# Reading the interface between a minibinder and orange carotenoid-binding protein

The binder covered a largely helical face of the orange carotenoid-binding protein of cyanobacteria (Cyanophyceae). Aromatic and aliphatic side chains made up much of this surface, alongside loops and several charged groups. The binder, a miniprotein of 66 residues, laid its third helix across it, with further contacts from its second helix and the connecting loop. All structures and binding outcomes described here were computational predictions, not measurements.

Target sequence: MTFTTSAYDQGKADIKKLSVDDQLGLLWFVYTQMGKSITPAAPGASGSDIAQGLFEQVKPLPHPEQLQVMRDIASKANTELSRMYGSMSPETKLAFWYFLAVGMDEGTIIPVPPDYQLPEAGKALLGKIEGMDFQQQIDFLRGTILEMGAEAAPGAGI

Starting binder sequence: MTKEEVIEEFVRKAREKLSPEEAEEFERVLRKEAEYFRGGGSSFYIYAYFIFIFKLYISYLRRRRR

Computed backbone of the complex, before any changes:
């Protein structure tokens, strides 16, 4: 047993109390709380792996449909794109959400409305995450992202 | 960029912005997380993940400092 498992288990119960839209809002607030002072290299020009392919299927969709795909992934709905996400490696799942965040900044992905506010349960969870030490925060984010997506079939995705 | 080059870039950025103790903590976490990634392929996912880690650490410190 590692601290990684314990930190994720604590946050797992709390995040499940949030609606799907508020779970997405929480991830957005975690992204924005990191600050935007770092200007990373544009990620879309490298590799043509599964994460890039999933993002390329989401990017041309109308914004409401983009949001629905994100909802489907977060709720583990049994849709084609949610199953594709669920079959991806941990690294690929993390990169997919990074691509979405970059797209939201660039305007190609539906943004969170500027006046959106987390409900009290979401604010409480964000405060709990902020009270964790740094490794625990990383464990929580990684675990949350890895838990998303539908399973393709029993044993099919590995 | 190789995985080691990406690691060193983020460590350098941390040392420019953070105290020695904070930069050491960040480096320890970053190098531990890097063990989850295999070298030899695209460094793209490593770079994306390290952006998340670094941004999260800056936010973590802002709250802890005040």
């Amino acid at each position: 047993m590692t601290f990684t498992t314990s930190a994720y288990d604590q946050g797992k119960a709390d995040i499940k109390k949030l609606s799907v839209d508020d779970q997405l809002g929480l991830l957005w607030f975690v992204y924005t709380q990191m600050g935007k002072s770092i200007t990373p290299a544009a990620p879309g020009a490298s590799g043509s792996d599964i994460a890039q392919g999933l993002f390329e299927q989401v990017k041309p969709l109308p914004h409401p449909e983009q949001l629905q795909v994100m909802r489907d992934i977060a709720s583990k709905a049994n849709t084609e794109l949610s199953r594709m996400y669920g079959s991806m490696s941990p690294e690929t799942k993390l990169a997919f959400w990074y691509f979405l965040a970059v797209g939201m900044d660039e305007g190609t992905i539906i943004p969170v409305p500027p006046d959106y506010q987390l409900p009290e349960a979401g604010k409480a969870l964000l405060g709990k995450i902020e009270g964790m030490d740094f490794q625990q925060q990383i464990d929580f984010l990684r675990g949350t992202i890895l838990e998303m997506g539908a399973e393709a079939a029993p044993g099919a995705g590995i | 960029m190789t995985k080691e080059e990406v690691i060193e870039e983020f460590v350098r950025k941390a040392r420019e912005k953070l105290s020695p103790e904070e930069a050491e903590e960040f480096e320890r976490v970053l190098r531990k997380e890097a063990e989850y990634f295999r070298g030899g392929g695209s460094s793209f996912y490593i770079y994306a993940y390290f952006i998340f880690i670094f941004k999260l650490y800056i936010s973590y410190l802002r709250r802890r400092r005040r």

At the start, the early turns of binder helix 3 lay against target Glu91, Leu94, Ala95 and Tyr98, and its later turns reached target Met34 and Phe134. From helix 2, binder Glu33 formed a salt bridge with target Arg142. Each design below was made by mutating the working design, meaning the best binder up to that point, and was compared with it.

## Along the face of helix 3

The first design changed Tyr47 to Met, and predicted binding stayed about the same. The tyrosine had only grazed target Pro40 and Ala41, whereas the flexible methionine lay against target Leu94 with the binder in a different pose. The new contact thus belonged to another docking arrangement, which offered no clear advantage, and the starting sequence remained the working design.

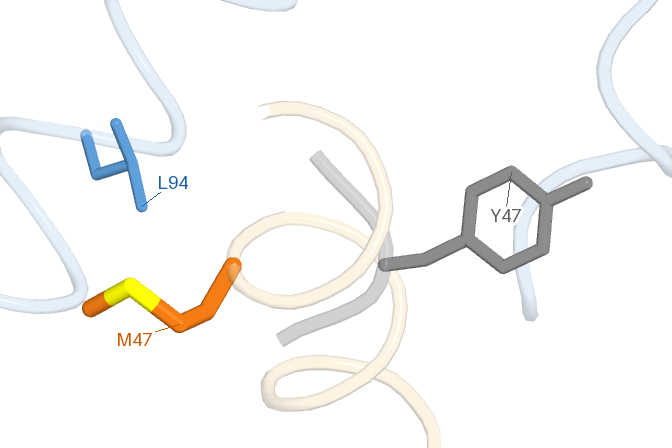
Tyr47 to Met near target Leu94, with the old binder laid onto the new pose; close-ups show the old side chain in gray, the new one in orange and target residues in blue. In every panel, a dashed line is a polar contact in that particular model; the description keeps to bonds found in a majority of the models.

Changing Tyr49 to Ser left predicted affinity essentially level. The aromatic ring had rested on target Leu94, while the much smaller serine met target Tyr98 in an altered pose. Because the binder moved, this result did not establish that the ring was dispensable in the original arrangement.

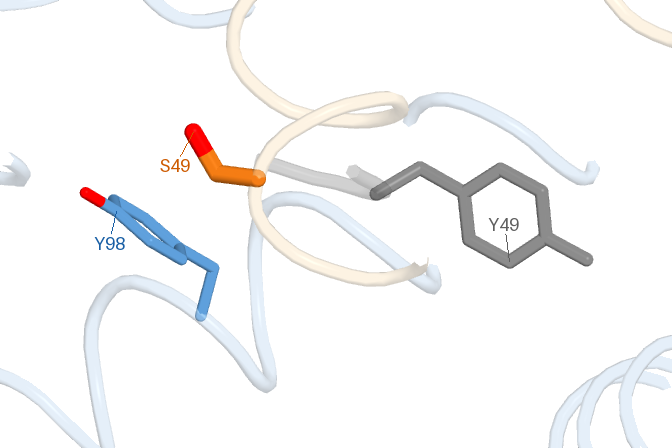
Tyr49 to Ser near target Tyr98, with the old binder laid onto the new pose.

Farther along the helix, Ser59 to Pro was predicted to diminish binding. The serine had hydrogen-bonded to the backbone of target Gln33 and touched target Met34, and the mutant could not be placed reliably on the target. Proline lacks both the hydroxyl and the backbone NH that continues a helix's hydrogen bonding, so helix distortion was a plausible cause.

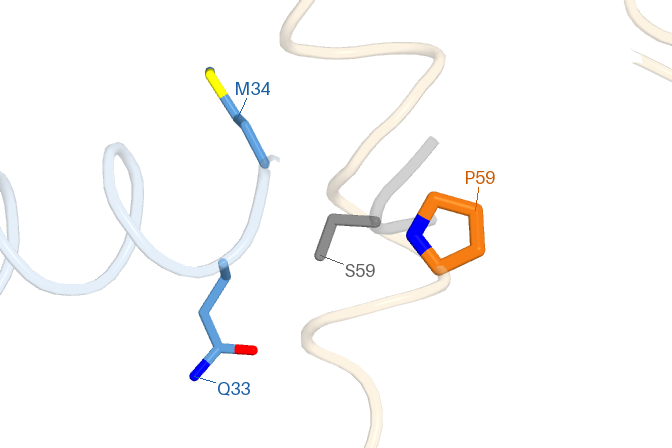
Ser59 to Pro near target Gln33 and Met34, with the variant laid onto the earlier pose.

The next design combined Tyr49 to Ser with Arg62 to Lys, with little change in predicted binding. Binder position 49 again traded target Leu94 for Tyr98 in a different pose. Binder Arg62 had made no consistent contact, and the lysine, also positively charged, only brushed target Glu130. Neither mutation was kept.

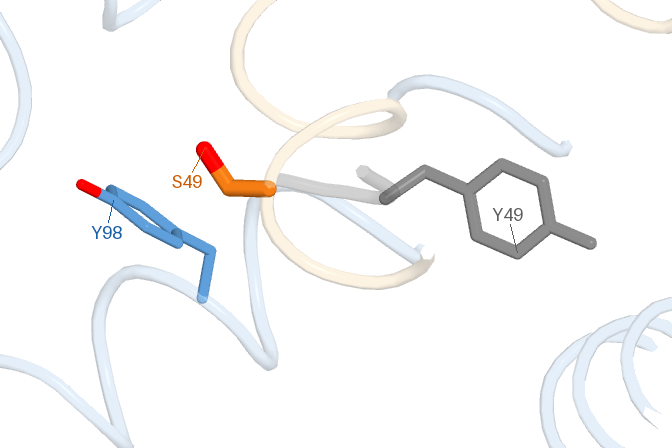
Tyr49 to Ser in the double mutant, near target Tyr98, with the old binder laid onto the new pose.

With Tyr45 to Leu, predicted affinity was roughly unchanged. The leucine retained the tyrosine's contacts with target Glu91 and Ala95 but lost Thr92. Elsewhere, binder Lys32 gained a salt bridge to target Asp139, while binder Ile53 left target Ile138. A smaller hydrophobic side chain appeared adequate here, but the working design kept its tyrosine.

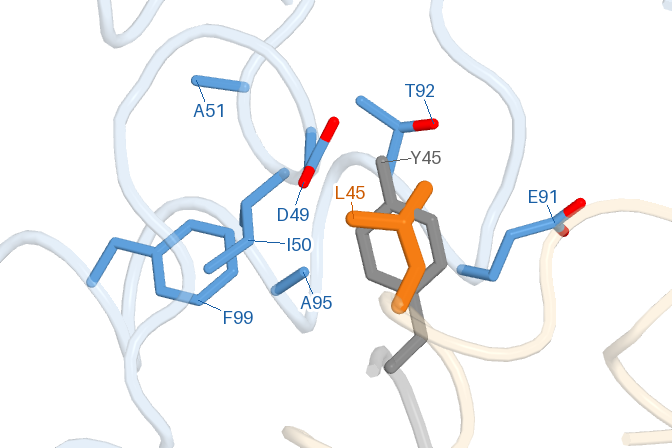
Tyr45 to Leu, with target residues including Glu91, Thr92, Ala95 and Phe99.

Tyr49 to Phe and Lys55 to Leu were made together, and predicted binding was weaker. Binder Tyr49 had contacted target Leu94, and binder Lys55 had lain against target Met34 and Ile38, a reminder that lysine's long carbon chain can serve as a hydrophobic surface. Both mutations removed polar groups, but no dependable pose emerged to show what followed, and neither could be blamed alone.

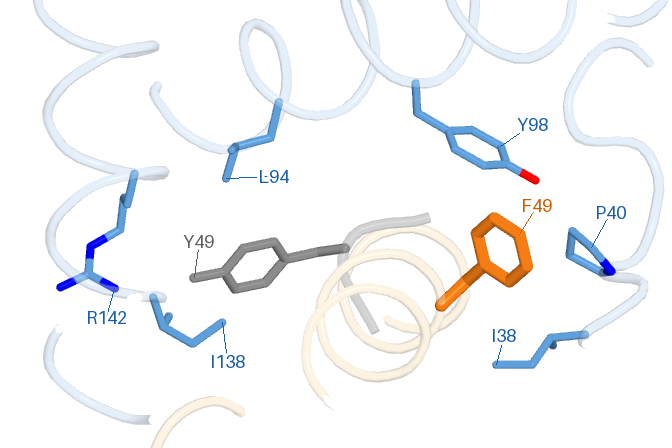
Tyr49 to Phe, with the variant laid onto the earlier pose and target residues including Ile38, Leu94 and Tyr98.

Ile51 to Thr, in the middle of helix 3, was predicted to boost binding greatly. The isoleucine had pressed against target Tyr98, yet the threonine had no consistent target partner. The gains appeared on helix 2, where binder Val29 reached target Ile138 and binder Lys32 formed a salt bridge with target Asp139, though it also approached the like-charged target Arg142. Binder Arg63 lost its salt bridge to target Glu130.

Threonine is branched like isoleucine but smaller and more polar, so it may have let the binder settle more favorably. The local contacts alone did not explain so large an effect. Thr51 was carried forward in the new working design.

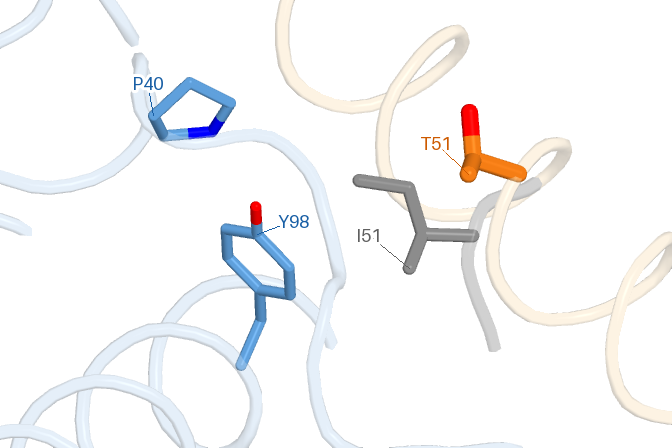
Ile51 to Thr beside target Pro40 and Tyr98.

On that background, Phe44 to Tyr made no appreciable difference to predicted affinity. Near the start of helix 3, the phenylalanine had touched target Ala42 and Ala45, while the tyrosine touched target Pro40, Ala42 and Tyr98. This target loop seemed to accommodate either ring, and Phe44 stayed.

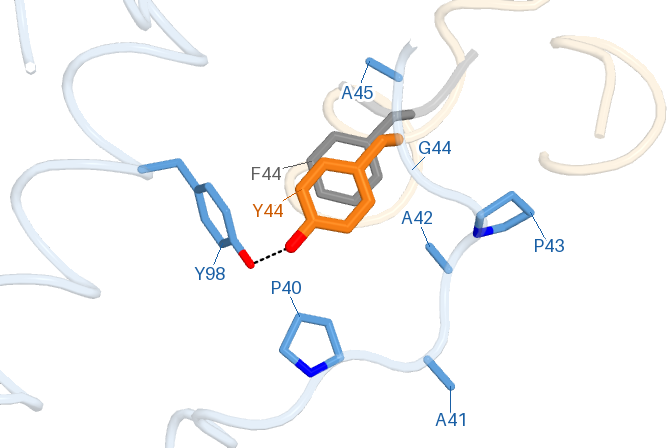
Phe44 to Tyr beside target Tyr98 and the target loop from Pro40 to Ala45.

## Both helices and the surface around target Met34, Tyr98 and Arg142

Pairing Lys32 to Asn with Ala48 to Leu left predicted binding much as it was. On helix 2, the neutral asparagine still touched target Gln135 but gave up both the salt bridge to target Asp139 and the unfavorable proximity to target Arg142. On helix 3, the leucine added target Pro40 and Phe99 to the alanine's contact with Tyr98. The mutations may each have been neutral or may have offset one another, and neither was retained.

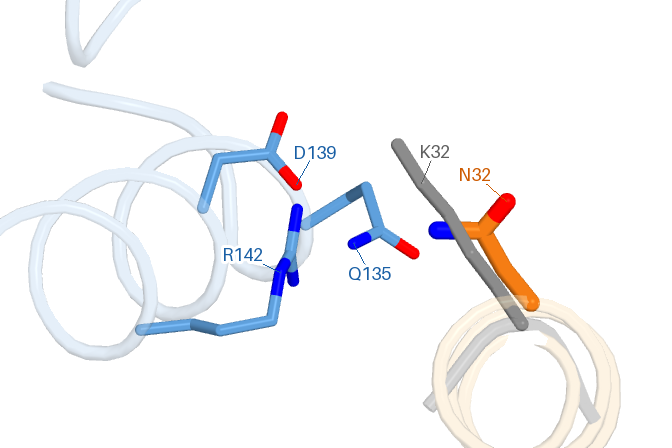
Lys32 to Asn near target Gln135, Asp139 and Arg142.

Leu56 to Arg and Ser59 to Val, both late in helix 3, together gave higher predicted affinity. The leucine had lain against target Met34 and Phe134. The arginine kept the Phe134 contact and added hydrogen bonds to target Gln137 and the backbone of target Val30. Binder Ser59 by then only skimmed target Gln33, whereas the valine rested on target Met34.

The pair seemed to divide the work, with arginine reaching polar groups that leucine could not hydrogen-bond to and valine taking over the methionine, although neither was tested alone. Elsewhere, binder Arg38, Tyr47 and Thr51 gained contacts with target Pro90, Pro43 and Tyr98, respectively. Both mutations joined Thr51 in the working design.

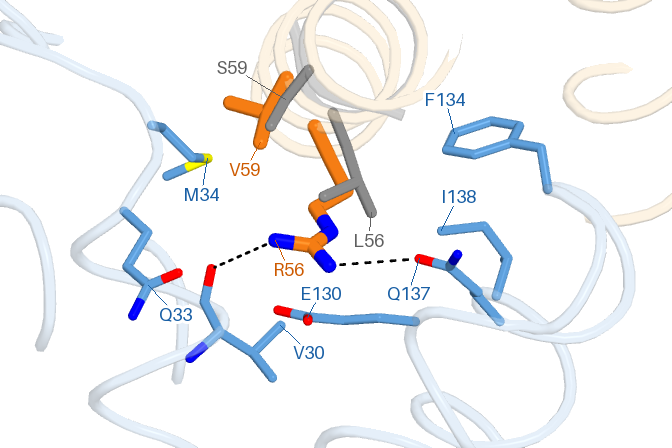
Leu56 to Arg and Ser59 to Val, with target residues including Val30, Gln33, Met34, Phe134 and Gln137.

When Tyr36 to Lys was combined with Phe52 to Leu, predicted binding was much weaker. Binder Tyr36 had lain against target Arg142 and hydrogen-bonded to it, and the lysine put a positive charge beside that arginine instead. Binder Phe52 had spanned target Tyr31, Met34, Tyr98 and Leu141, of which the leucine reached only Tyr31. The salt bridge from binder Lys32 to target Asp139 also disappeared. Charge repulsion and a poorly filled hydrophobic site were both reasonable explanations, but their shares could not be separated.

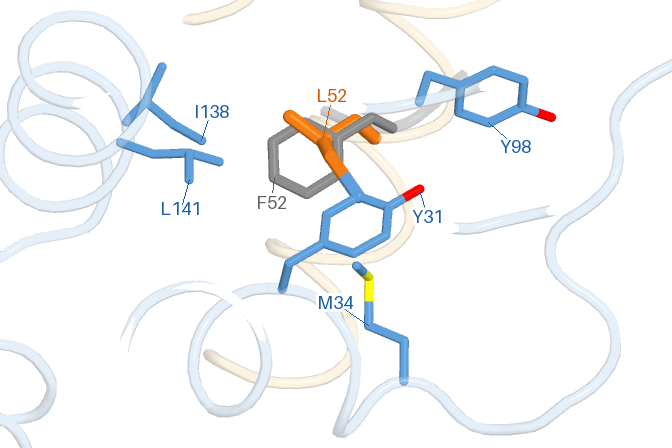
Phe52 to Leu among target Tyr31, Met34, Tyr98, Ile138 and Leu141.

## Opposite target Tyr98 and Phe99

Ala48 to Ile lowered predicted affinity. In the working design the alanine touched target Phe99, and the isoleucine extended this to target Ala95 and Tyr98. However, binder Arg38, Thr51 and Lys55 lost their respective contacts with target Pro90, Tyr98 and Ile38. The larger side chain may have gained local contact at the cost of how the rest of the binder sat.

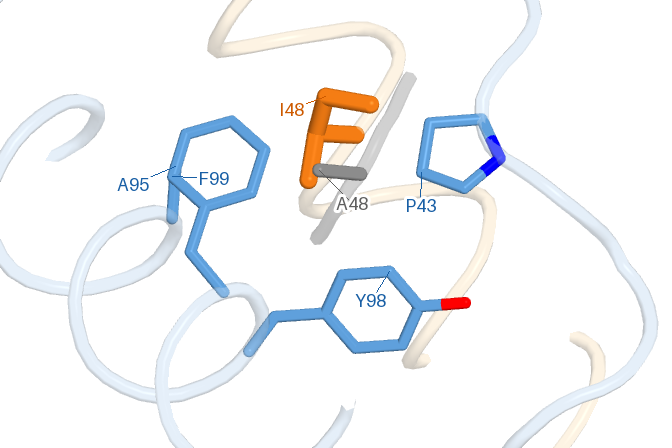
Ala48 to Ile near target Pro43, Ala95, Tyr98 and Phe99.

Ala48 to Leu, this time on its own, was predicted to diminish binding. The side chain exchanged target Phe99 for Tyr98, while binder Val29 left target Ile138 and binder Arg38 left target Pro90. Leucine suits helices well, so bulk was a likelier common cause than isoleucine's branching near the backbone. Leucine had been tolerated earlier alongside Asn32, before Arg56 and Val59 arrived, so any size limit apparently depended on the surrounding binder sequence.

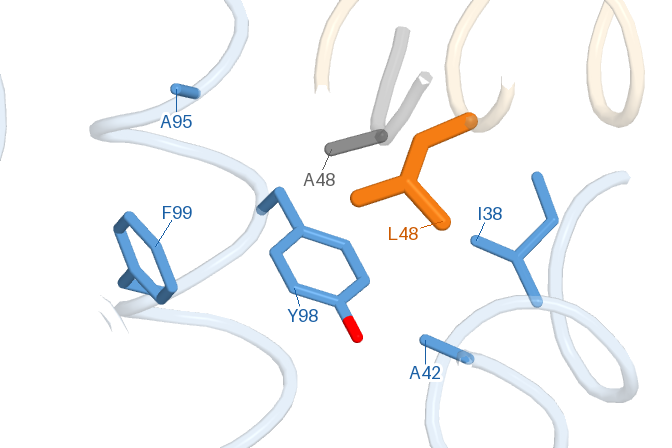
Ala48 to Leu near target Ile38, Ala42, Ala95, Tyr98 and Phe99.

## Around target Arg142 and Glu91

A design carrying Glu33 to Trp and Tyr47 to Phe had far lower predicted affinity. Binder Glu33 had touched target Ile138 and formed a salt bridge with target Arg142, despite lying near the like-charged target Asp139. Binder Tyr47 had rested on target Pro43. Replacing a charge partner with a bulky neutral ring was chemically more drastic than removing a hydroxyl, but the mutant had no trustworthy pose, and either mutation could have contributed.

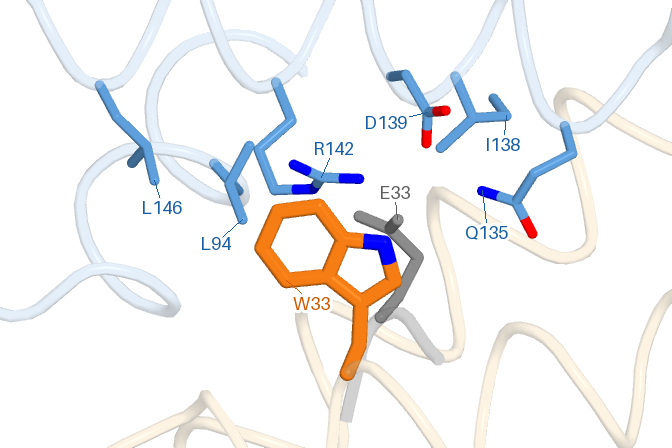
Glu33 to Trp, with the variant laid onto the earlier pose and target residues including Ile138, Asp139 and Arg142.

Tyr45 to Asn together with Tyr49 to Phe weakened predicted binding. Binder Tyr45 had covered target Glu91, Thr92, Ala95 and Phe99. The asparagine hydrogen-bonded to Thr92 and still touched Ala95 but lost the others, while binder Phe49 preserved the contact with target Leu94. The new hydrogen bond may not have repaid the lost ring surface. Still, Phe49 had also appeared in an earlier design with weaker predicted binding, so it could not be assumed harmless.

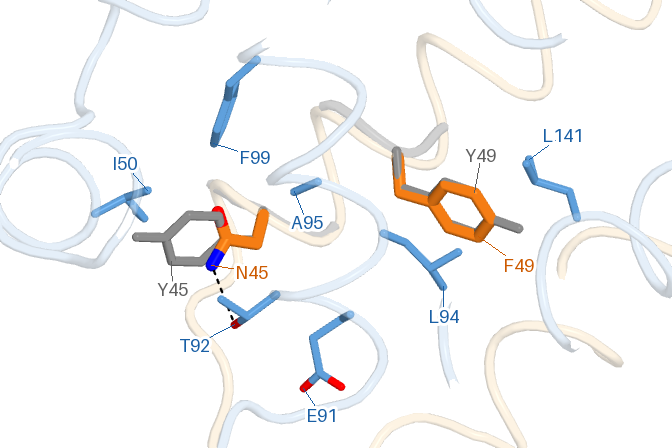
Tyr45 to Asn and Tyr49 to Phe, with target residues including Glu91, Thr92, Leu94, Ala95 and Phe99.

Glu33 to Leu, with Phe37 to Asn in the connecting loop, was predicted to diminish binding sharply. The binder adopted a different pose, in which the leucine found no lasting partner in place of the salt bridge to target Arg142. The asparagine made only glancing contact with target Glu91, where the phenylalanine had rested. Both designs lacking binder Glu33 had fared very poorly, suggesting that its charge mattered, though each carried a second mutation.

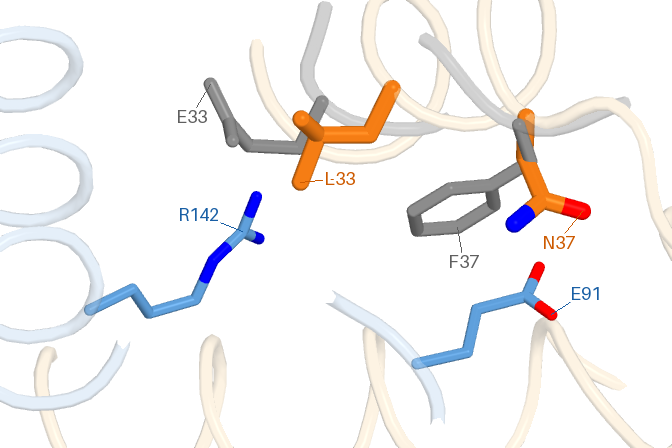
Glu33 to Leu and Phe37 to Asn with target Glu91 and Arg142, the old binder laid onto the new pose.

## Aromatic contacts with target Phe134 and Pro43

After Tyr57 to Trp, predicted affinity was lower. Either ring lay against target Phe134, so the larger indole found no new partner, while binder Val29 and Arg38 lost their contacts with target Ile138 and Pro90, respectively. The added bulk may have shifted the binder a little, although the contact at the mutated position did not explain the result.

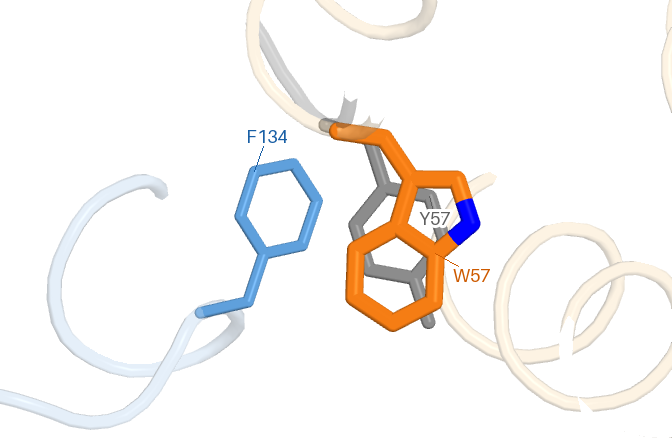
Tyr57 to Trp beside target Phe134.

Tyr47 to Met, now made in the working design with Thr51, Arg56 and Val59, gave much weaker predicted binding. The tyrosine had lain against target Pro43, and the mutant could not be docked with any certainty. Aromatic rings often stack well on proline, which methionine cannot do in the same way. The same mutation had been about neutral in the starting binder, where the tyrosine scarcely reached this loop, so the position seemed to have gained importance as the interface changed.

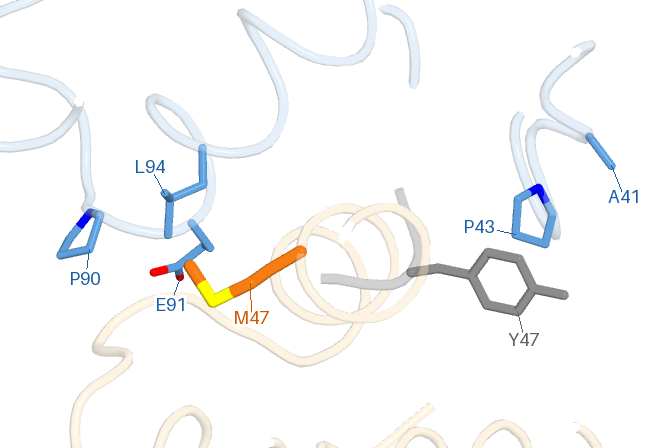
Tyr47 to Met, with the variant laid onto the earlier pose and target residues including Ala41, Pro43 and Leu94.

## The whole interface

The best design overall carried Ile51 to Thr, Leu56 to Arg and Ser59 to Val. Its predicted binding was far stronger than that of the starting binder, and its interface was modelled with confidence.

Final binder sequence: MTKEEVIEEFVRKAREKLSPEEAEEFERVLRKEAEYFRGGGSSFYIYAYFTFIFKRYIVYLRRRRR

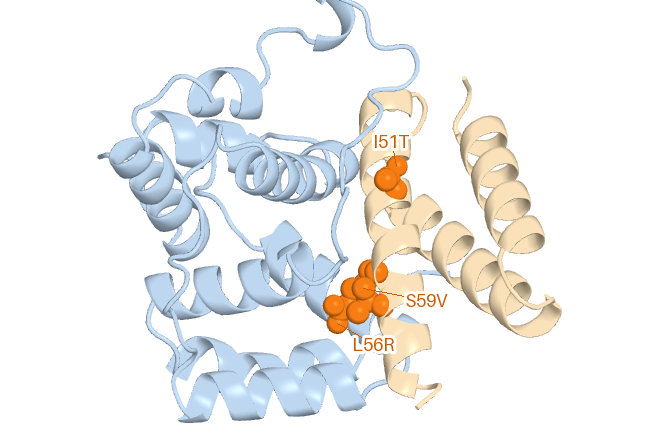
The final complex, with the target in pale blue, the binder in pale orange and the mutated side chains Thr51, Arg56 and Val59 as orange spheres.

The predictions favored a binder helix that set large aromatic side chains beside small residues. Binder Phe52 spanned the hydrophobic site around target Tyr31 and Tyr98, while binder Tyr45, Tyr47 and Tyr57 met target Ala95, Pro43 and Phe134, respectively. Threonine in place of isoleucine at binder position 51 gave the clearest gain from a single mutation, and alanine was preferred at position 48 in the final background. Where tested, position 44 accepted phenylalanine or tyrosine, and position 45 accepted leucine.

Around this core, the predictions favored binder Arg56, hydrogen-bonded to target Gln137 and the Val30 backbone, together with binder Val59 against target Met34. They also favored keeping an acidic Glu33 and a hydrogen-bonding Tyr36 on the binder opposite target Arg142, although that evidence, like the evidence for Phe52, came from paired mutations. The binder changes they argued against were proline at position 59, extra bulk at 48 or 57, loss of the ring at 47 or 52, a short polar side chain at 45, and a positive charge at 36 facing target Arg142.